# Minibinder swaps against the TctD transcriptional regulator

The site on the TctD transcriptional regulator from Nemaliophycidae poses a mixed chemical problem. Its largely helical surface sets aliphatic and aromatic side chains among acidic and basic ones, so a binder must cover nonpolar patches while accommodating nearby charges. Nothing here has been assayed: all structures and effects on binding are model predictions.

Target sequence: MPDQILLVDNDKALVFSISQYLVNEGFIVETANSVENGMKFLISNKPALIISDILMPQQDGYYFIKKIKSSEQYSNVPFIFISAKGMTSDRICGYKLGCQHYITKPFDPEELLAIIKSLLAYARVCTHFVDEKTNSMESIFNNNQQLLVSPLEYEVLKCVLEGMTNKEIADILKFTIRNVEKYVSRLLSKTDTKNRTHLAQYCYQHKIKVKRANDGNRTRE

Starting binder: MIEELKKRAKELIEKAKNKDGKYSYLFGEAYSILEDIEKNIEKLSKEELIELLDKMRDFMYYMFKSQ

Predicted complex (target, then binder):
Amino acid sequence: MPDQILLVDNDKALVFSISQYLVNEGFIVETANSVENGMKFLISNKPALIISDILMPQQDGYYFIKKIKSSEQYSNVPFIFISAKGMTSDRICGYKLGCQHYITKPFDPEELLAIIKSLLAYARVCTHFVDEKTNSMESIFNNNQQLLVSPLEYEVLKCVLEGMTNKEIADILKFTIRNVEKYVSRLLSKTDTKNRTHLAQYCYQHKIKVKRANDGNRTRE
Amino acid sequence: MIEELKKRAKELIEKAKNKDGKYSYLFGEAYSILEDIEKNIEKLSKEELIELLDKMRDFMYYMFKSQ
């Protein structure tokens, strides 16, 4: 079955151009000229990937991604921004809200296609291998703090918050201590924290939950 | 096969860090690696697959930052 892409942008000429390009590459493309119409499509459909502009009347792309990432049904759908807003702070804002990639207008359609194909391939491999518990954990992080972490980064974070040493984490996850150090460093970087104590404080202050998503009914354990 | 995939992923990450190469080419190679992982998924241990997926996520992160 061809992958279905939802494209949300109020620029009709651009939407037509992108849609034609992606259809010729073998995708099914659904278009919406507003966040409202994009949300209406999602009531009955689940696209493989969402592409959205930021600057739209009424409700902007930031509002849209927040709605998507807060939804249990759609939070795992890859989300790409295409926008004239190209400053570093704009890209970081998009990343913190959960977008997988950010493309600045004007852009090369070949770059967009390559990004789409890579994100879809990554999602397919993750679905084959990563069980639903791991996928759900990543979604919880996206919903709770707009922080995009891998399933393994989430497992490392859980262990850190439980007070485990890097050696203990390495033993449990069957990784080297060096690999655990890499994941801790990435978590510190993503949260802009200086050490494990600040990382724990960050998670507490921002209400980041460290629970398995498939065990969501088990929060009272 | 696992060592070849790891080597390709490491080289791709280094190119992303150094902004060395055209975006479409780097993402095209990422796609090729991911397809090769998918084709060989039954031959990979869980630990090997996790390592490869983490490398591919690292690549995407660096490409995100390098824009």

The 67-residue binder meets the target with its second and third helices. Each round applies swaps to the best design so far, called the working design. Every residue mentioned with a number above 67 belongs to the target, and the rest belong to the binder.

## 1. Leu34 to Phe

Leu34, on the second helix, rests against the target's Ser118, Ala121 and Tyr122. The Phe variant is predicted to associate far less readily than the working design and is dropped. The ring keeps only Ala121 and Tyr122, and the binder's Met56 also loses Tyr122, suggesting that Phe crowds this spot.

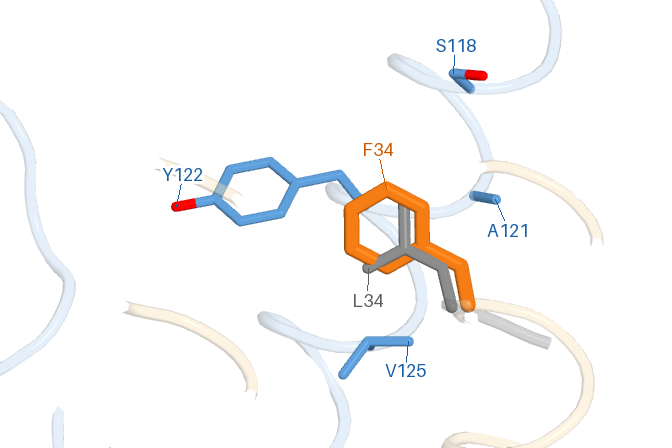
Leu34 to Phe beside Ser118, Ala121 and Tyr122, with the old side chain gray, the new one orange and target residues blue. The close-ups each come from a single predicted structure, whose polar contacts are dashed; the text goes by what most predictions agree on, which may be fewer bonds.

## 2. Leu34 to Ile, Ile37 to Leu, Tyr61 to Phe

Leu34 has the same partners, Ile37 grazes Val125, and third-helix Tyr61 lies against Tyr95. Applied to the working design, these swaps are computed to disfavor binding and are discarded. Leu37 settles against Val125, but Ile34 misses Ser118 and Phe61 only brushes Tyr95. Looser packing may be responsible, though no swap can be singled out.

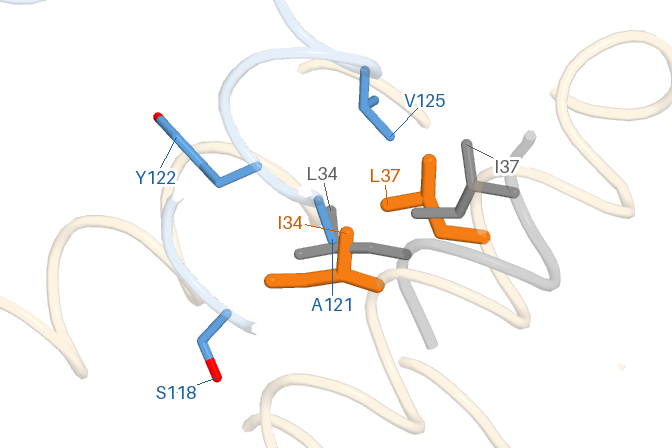
Leu34 to Ile and Ile37 to Leu near Ser118, Ala121, Tyr122 and Val125.

## 3. Lys46 to Phe

Lys46, early in the third helix, only skims the target's Phe129. In the model, the swap appears to impair binding, so Lys stays. Phe46 reaches Phe129, Lys133 and Tyr154, while distant Ser24 leaves Glu110. These contacts do not readily explain the setback.

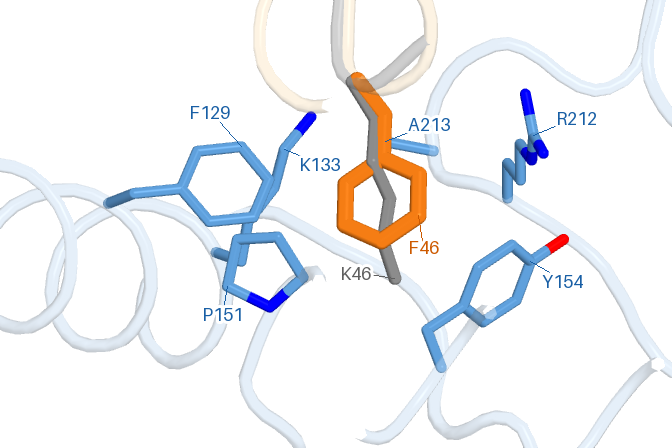
Lys46 to Phe near Phe129, Lys133 and Tyr154, with the old binder overlaid on the new pose.

## 4. Ile50 to Phe

One turn along, Ile50 touches the target's Phe129 and Leu152. The variant is predicted to associate more readily and becomes the working design. Phe50 keeps Phe129 and gives up Leu152. Pairing two aromatic rings may help, although the contacts alone show no gain.

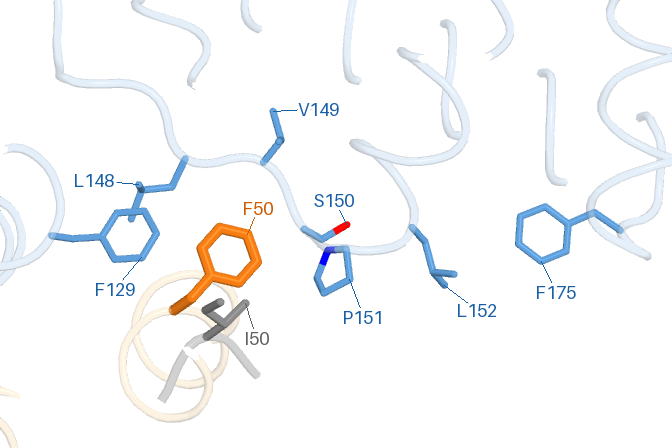
Ile50 to Phe near Phe129, Pro151 and Leu152.

## 5. Leu53 to Lys

Leu53, in the third helix, nestles among the target's Tyr122, Val125, Cys126 and Phe129. The swap is computed to strongly disfavor binding and is rejected. The binder shifts, and Lys53 loses both aromatic partners. Burying a charge in this nonpolar patch is probably costly.

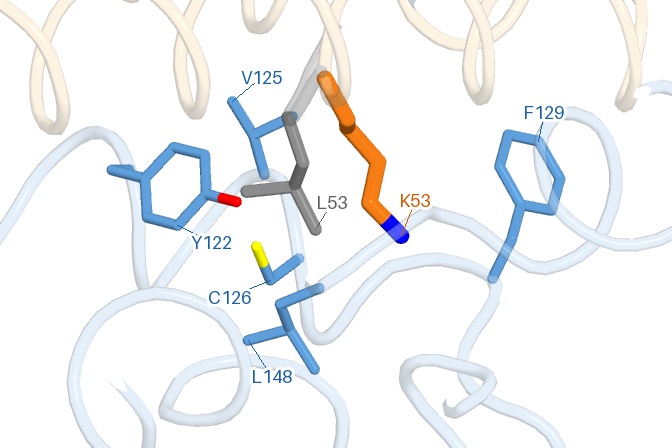
Leu53 to Lys among Tyr122, Val125, Cys126 and Phe129.

## 6. Lys10 to Arg, Leu53 to Lys

First-helix Lys10 has no lasting target contact, and Leu53 occupies the patch just described. The pair appears to impair predicted binding severely and is dropped. Arg10 stays clear of the target, while in a shifted pose Lys53 keeps both rings but loses Val125. Lysine's charge is again the likely problem.

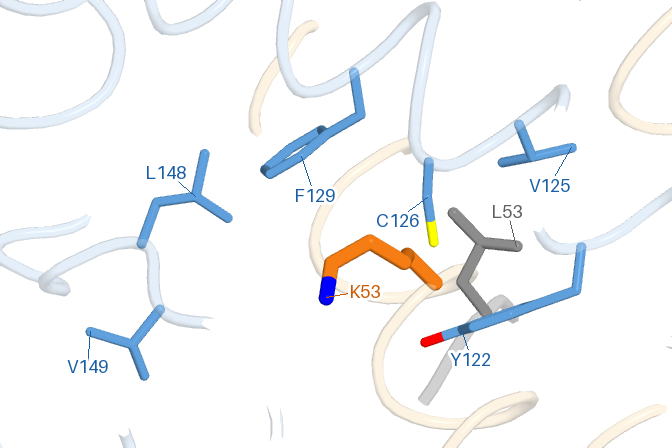
Leu53 to Lys with Tyr122, Val125, Cys126 and Phe129.

## 7. Tyr31 to Phe, Leu53 to Gly

Second-helix Tyr31 covers the target's Lys117, Ser118 and Ala121, while Leu53 fills its usual patch. This variant is expected to associate far less readily and is set aside. Phe31 retains its partners, but Gly53 only grazes Tyr122 and Phe129. Glycine, which leaves a gap and destabilizes helices, is the likelier cause, though neither swap is tested alone.

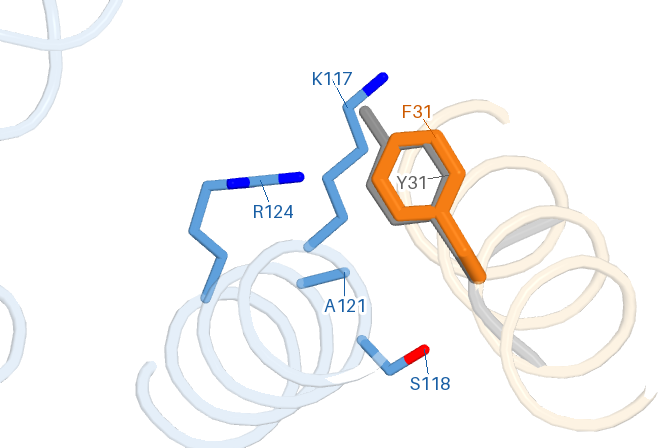
Tyr31 to Phe beside Lys117, Ser118 and Ala121, with the old binder overlaid on the new pose.

## 8. Phe64 to Met

Near the end of the third helix, Phe64 contacts the target's Arg91, Tyr95 and the stretch from Cys99 to Tyr102. The swap is computed to be roughly binding-neutral, and Phe stays. Met64 loses Cys99 and Gln100 but adds a backbone hydrogen bond to Arg91. A flexible nonpolar chain seems able to stand in for the ring.

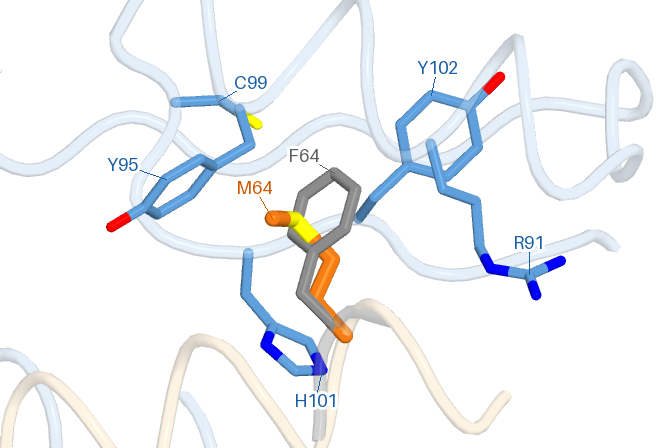
Phe64 to Met among Arg91, Tyr95, His101 and Tyr102, with the old binder overlaid on the new pose.

## 9. Leu53 to Met

Leu53 again starts against Tyr122, Val125, Cys126 and Phe129. The swap appears to have little effect on modelled binding and is not adopted. Met53 keeps all but Cys126. Alongside the Lys and Gly results, this suggests that the position needs uncharged, nonpolar bulk.

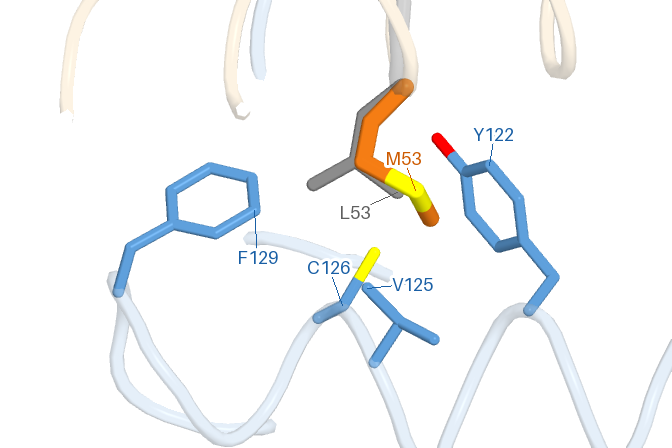
Leu53 to Met among Tyr122, Val125, Cys126 and Phe129, with the old binder overlaid on the new pose.

## 10. Ile37 to Val, Arg57 to Glu

Ile37 now rests on Val125. Third-helix Arg57 touches Tyr122 and forms a salt bridge with Glu153, but sits near positively charged Lys190. The variant is predicted to associate about as readily as the working design, which stands. Val37 keeps Val125, and Glu57 hydrogen-bonds to Tyr122 and Ser150. Those bonds and the relief of repulsion may offset the lost bridge.

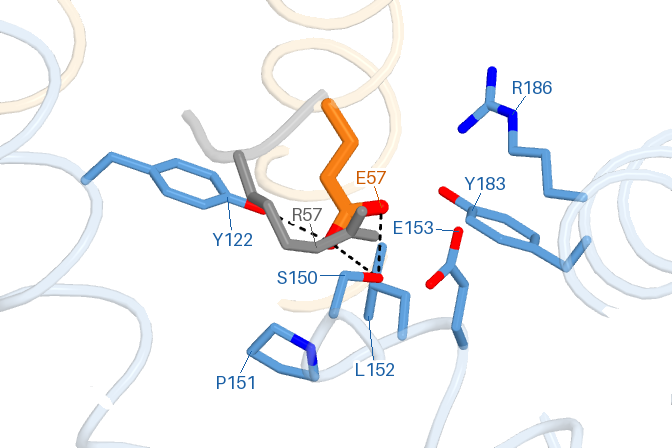
Arg57 to Glu near Tyr122, Ser150 and Glu153.

## 11. Gly28 to Met, Met60 to Phe

Second-helix Gly28 hardly reaches the target's Ala114, and third-helix Met60 lies against Ser118, Leu119 and Tyr122. Together the swaps are computed to favor binding, and both enter the working design. Met28 packs against Ala114, Phe60 keeps the old partners, and in the shifted pose Asp54 pairs with Lys190. Fuller nonpolar coverage plausibly helps, but the credit cannot be divided.

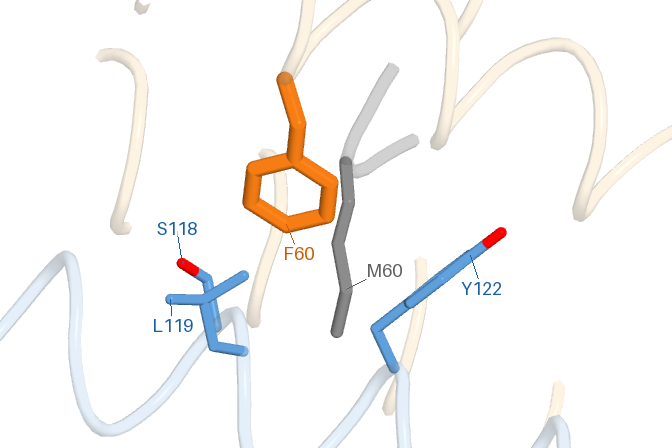
Met60 to Phe against Ser118, Leu119 and Tyr122.

## 12. Tyr23 to Phe, Ile37 to His, Leu49 to Ser

Second-helix Tyr23 leans on the target's Glu111, Ile37 skims Val125, and third-helix Leu49 meets Phe129. The set appears to impair predicted binding greatly and is discarded. The model cannot place the binder reliably, so no new contacts can be read. Making nonpolar positions 37 and 49 polar may disturb the fold or the interface.

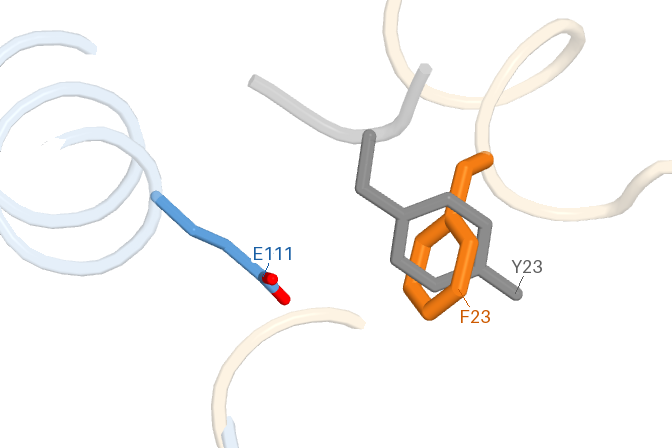
Tyr23 to Phe beside Glu111, with the variant overlaid on the earlier design's pose.

## 13. Leu49 to Arg, Phe50 to Leu, Phe60 to Leu

Leu49 and Phe50 share the target's Phe129, with Phe50 also reaching Met137, Ser150 and Pro151. Phe60 covers Ser118, Leu119 and Tyr122. The variant is expected to associate far less readily and is rejected. The binder moves: Arg49 keeps Phe129, Leu50 leaves it for Pro151 and Leu152, and Leu60 loses Ser118. Removing rings and adding charge beside Phe129 could each contribute.

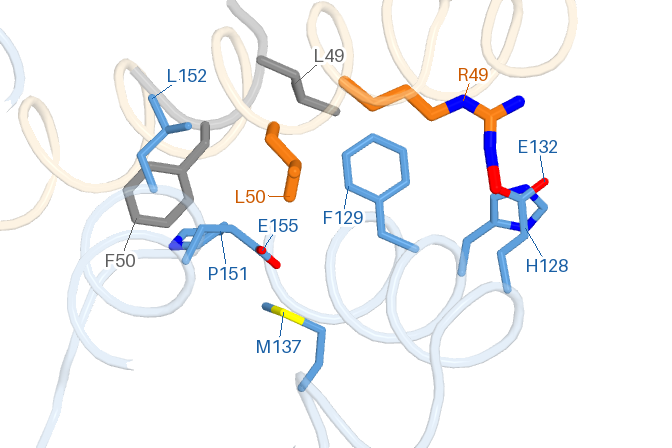
Phe50 to Leu and Leu49 to Arg near Phe129, Met137, Pro151 and Leu152.

## 14. Phe27 to Met, Glu47 to Ile

Second-helix Phe27 spans the target's His101, Ala114 and Ile115, while third-helix Glu47 brushes Leu152 and Tyr183. The pair is computed to disfavor binding and is dropped. Ile47 finds Phe175, and Met27 loses His101, which the binder's Tyr23 takes up. Met may fill the ring's space poorly, though its effect is not isolated.

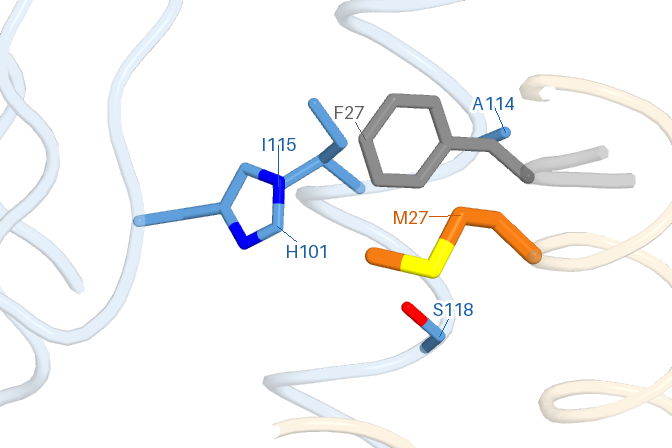
Phe27 to Met near His101, Ala114 and Ile115.

## 15. Tyr23 to Arg, Tyr62 to Glu, Lys65 to Met

Tyr23 rests on the target's Glu111, while third-helix Tyr62 and Lys65 make no persistent contact. The swaps appear to improve predicted binding and all join the working design. In a shifted pose, Arg23 forms a salt bridge with Glu111, Met65 lies against Tyr95, and Glu62 stays free. Charge pairing and added nonpolar contact are both plausible contributors.

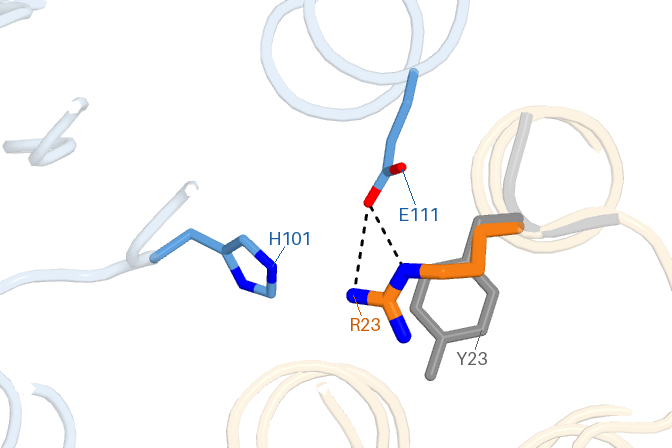
Tyr23 to Arg near His101 and Glu111.

## 16. Arg23 to Met, Phe60 to Arg, Phe64 to His

Arg23 pairs with the target's Glu111, Phe60 covers Ser118, Leu119 and Tyr122, and Phe64 sits among Arg91, Tyr95 and Cys99 to Tyr102. The variant is predicted to associate less readily and is not kept. The pose changes, the Glu111 bridge disappears, and Arg60 holds only Leu119. His64 loses Cys99 and Gln100 but hydrogen-bonds to the Arg91 backbone. Lost charge pairing and more polar packing residues may share the blame.

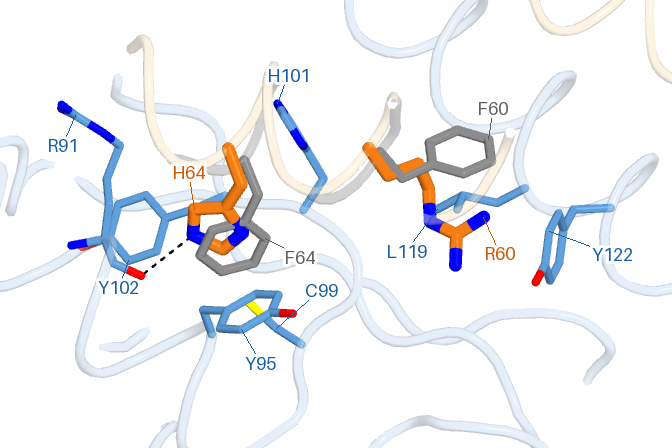
Phe64 to His and Phe60 to Arg near Arg91, Tyr95, Leu119 and Tyr122, with the old binder overlaid on the new pose.

## The resulting design

The best design comes from round 15 and carries Arg23, Met28, Phe50, Phe60, Glu62 and Met65. It is predicted to bind far better than the starting binder, with a confidently modelled interface.

Final binder: MIEELKKRAKELIEKAKNKDGKRSYLFMEAYSILEDIEKNIEKLSKEELFELLDKMRDFFYEMFMSQ

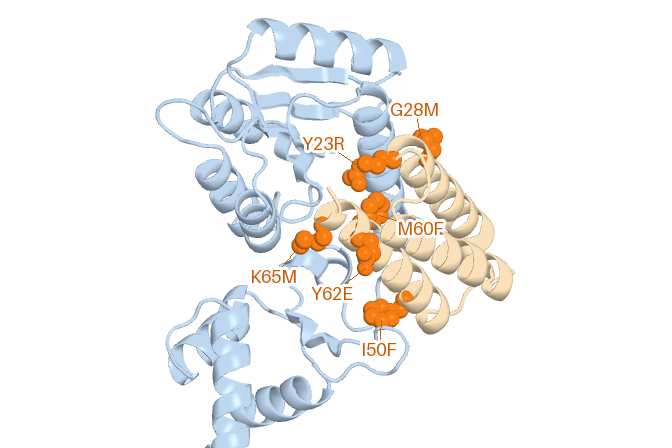
The final complex, with the target pale blue, the binder pale orange and side chains that differ from the start as orange spheres.

## What this target wants

The predictions favor a nonpolar strip along the target helix from Ala114 to Cys126, extending to Phe129. The clearest preferences are Leu or Met at binder position 53, Leu at 34, Phe at 50, and Phe or Met at 64 beside Tyr95. Grouped swaps lend weaker support to Phe27, Met28, Leu49, Phe60 and Met65.

Charges suit the rim, where the final model pairs the binder's Lys22, Arg23, Glu38 and Asp54 with the target's Glu110, Glu111, Arg124 and Lys211, respectively. The predictions argue against Lys or Gly at 53, Phe at 34 or 46 and, more tentatively, polar residues at 49 or 60.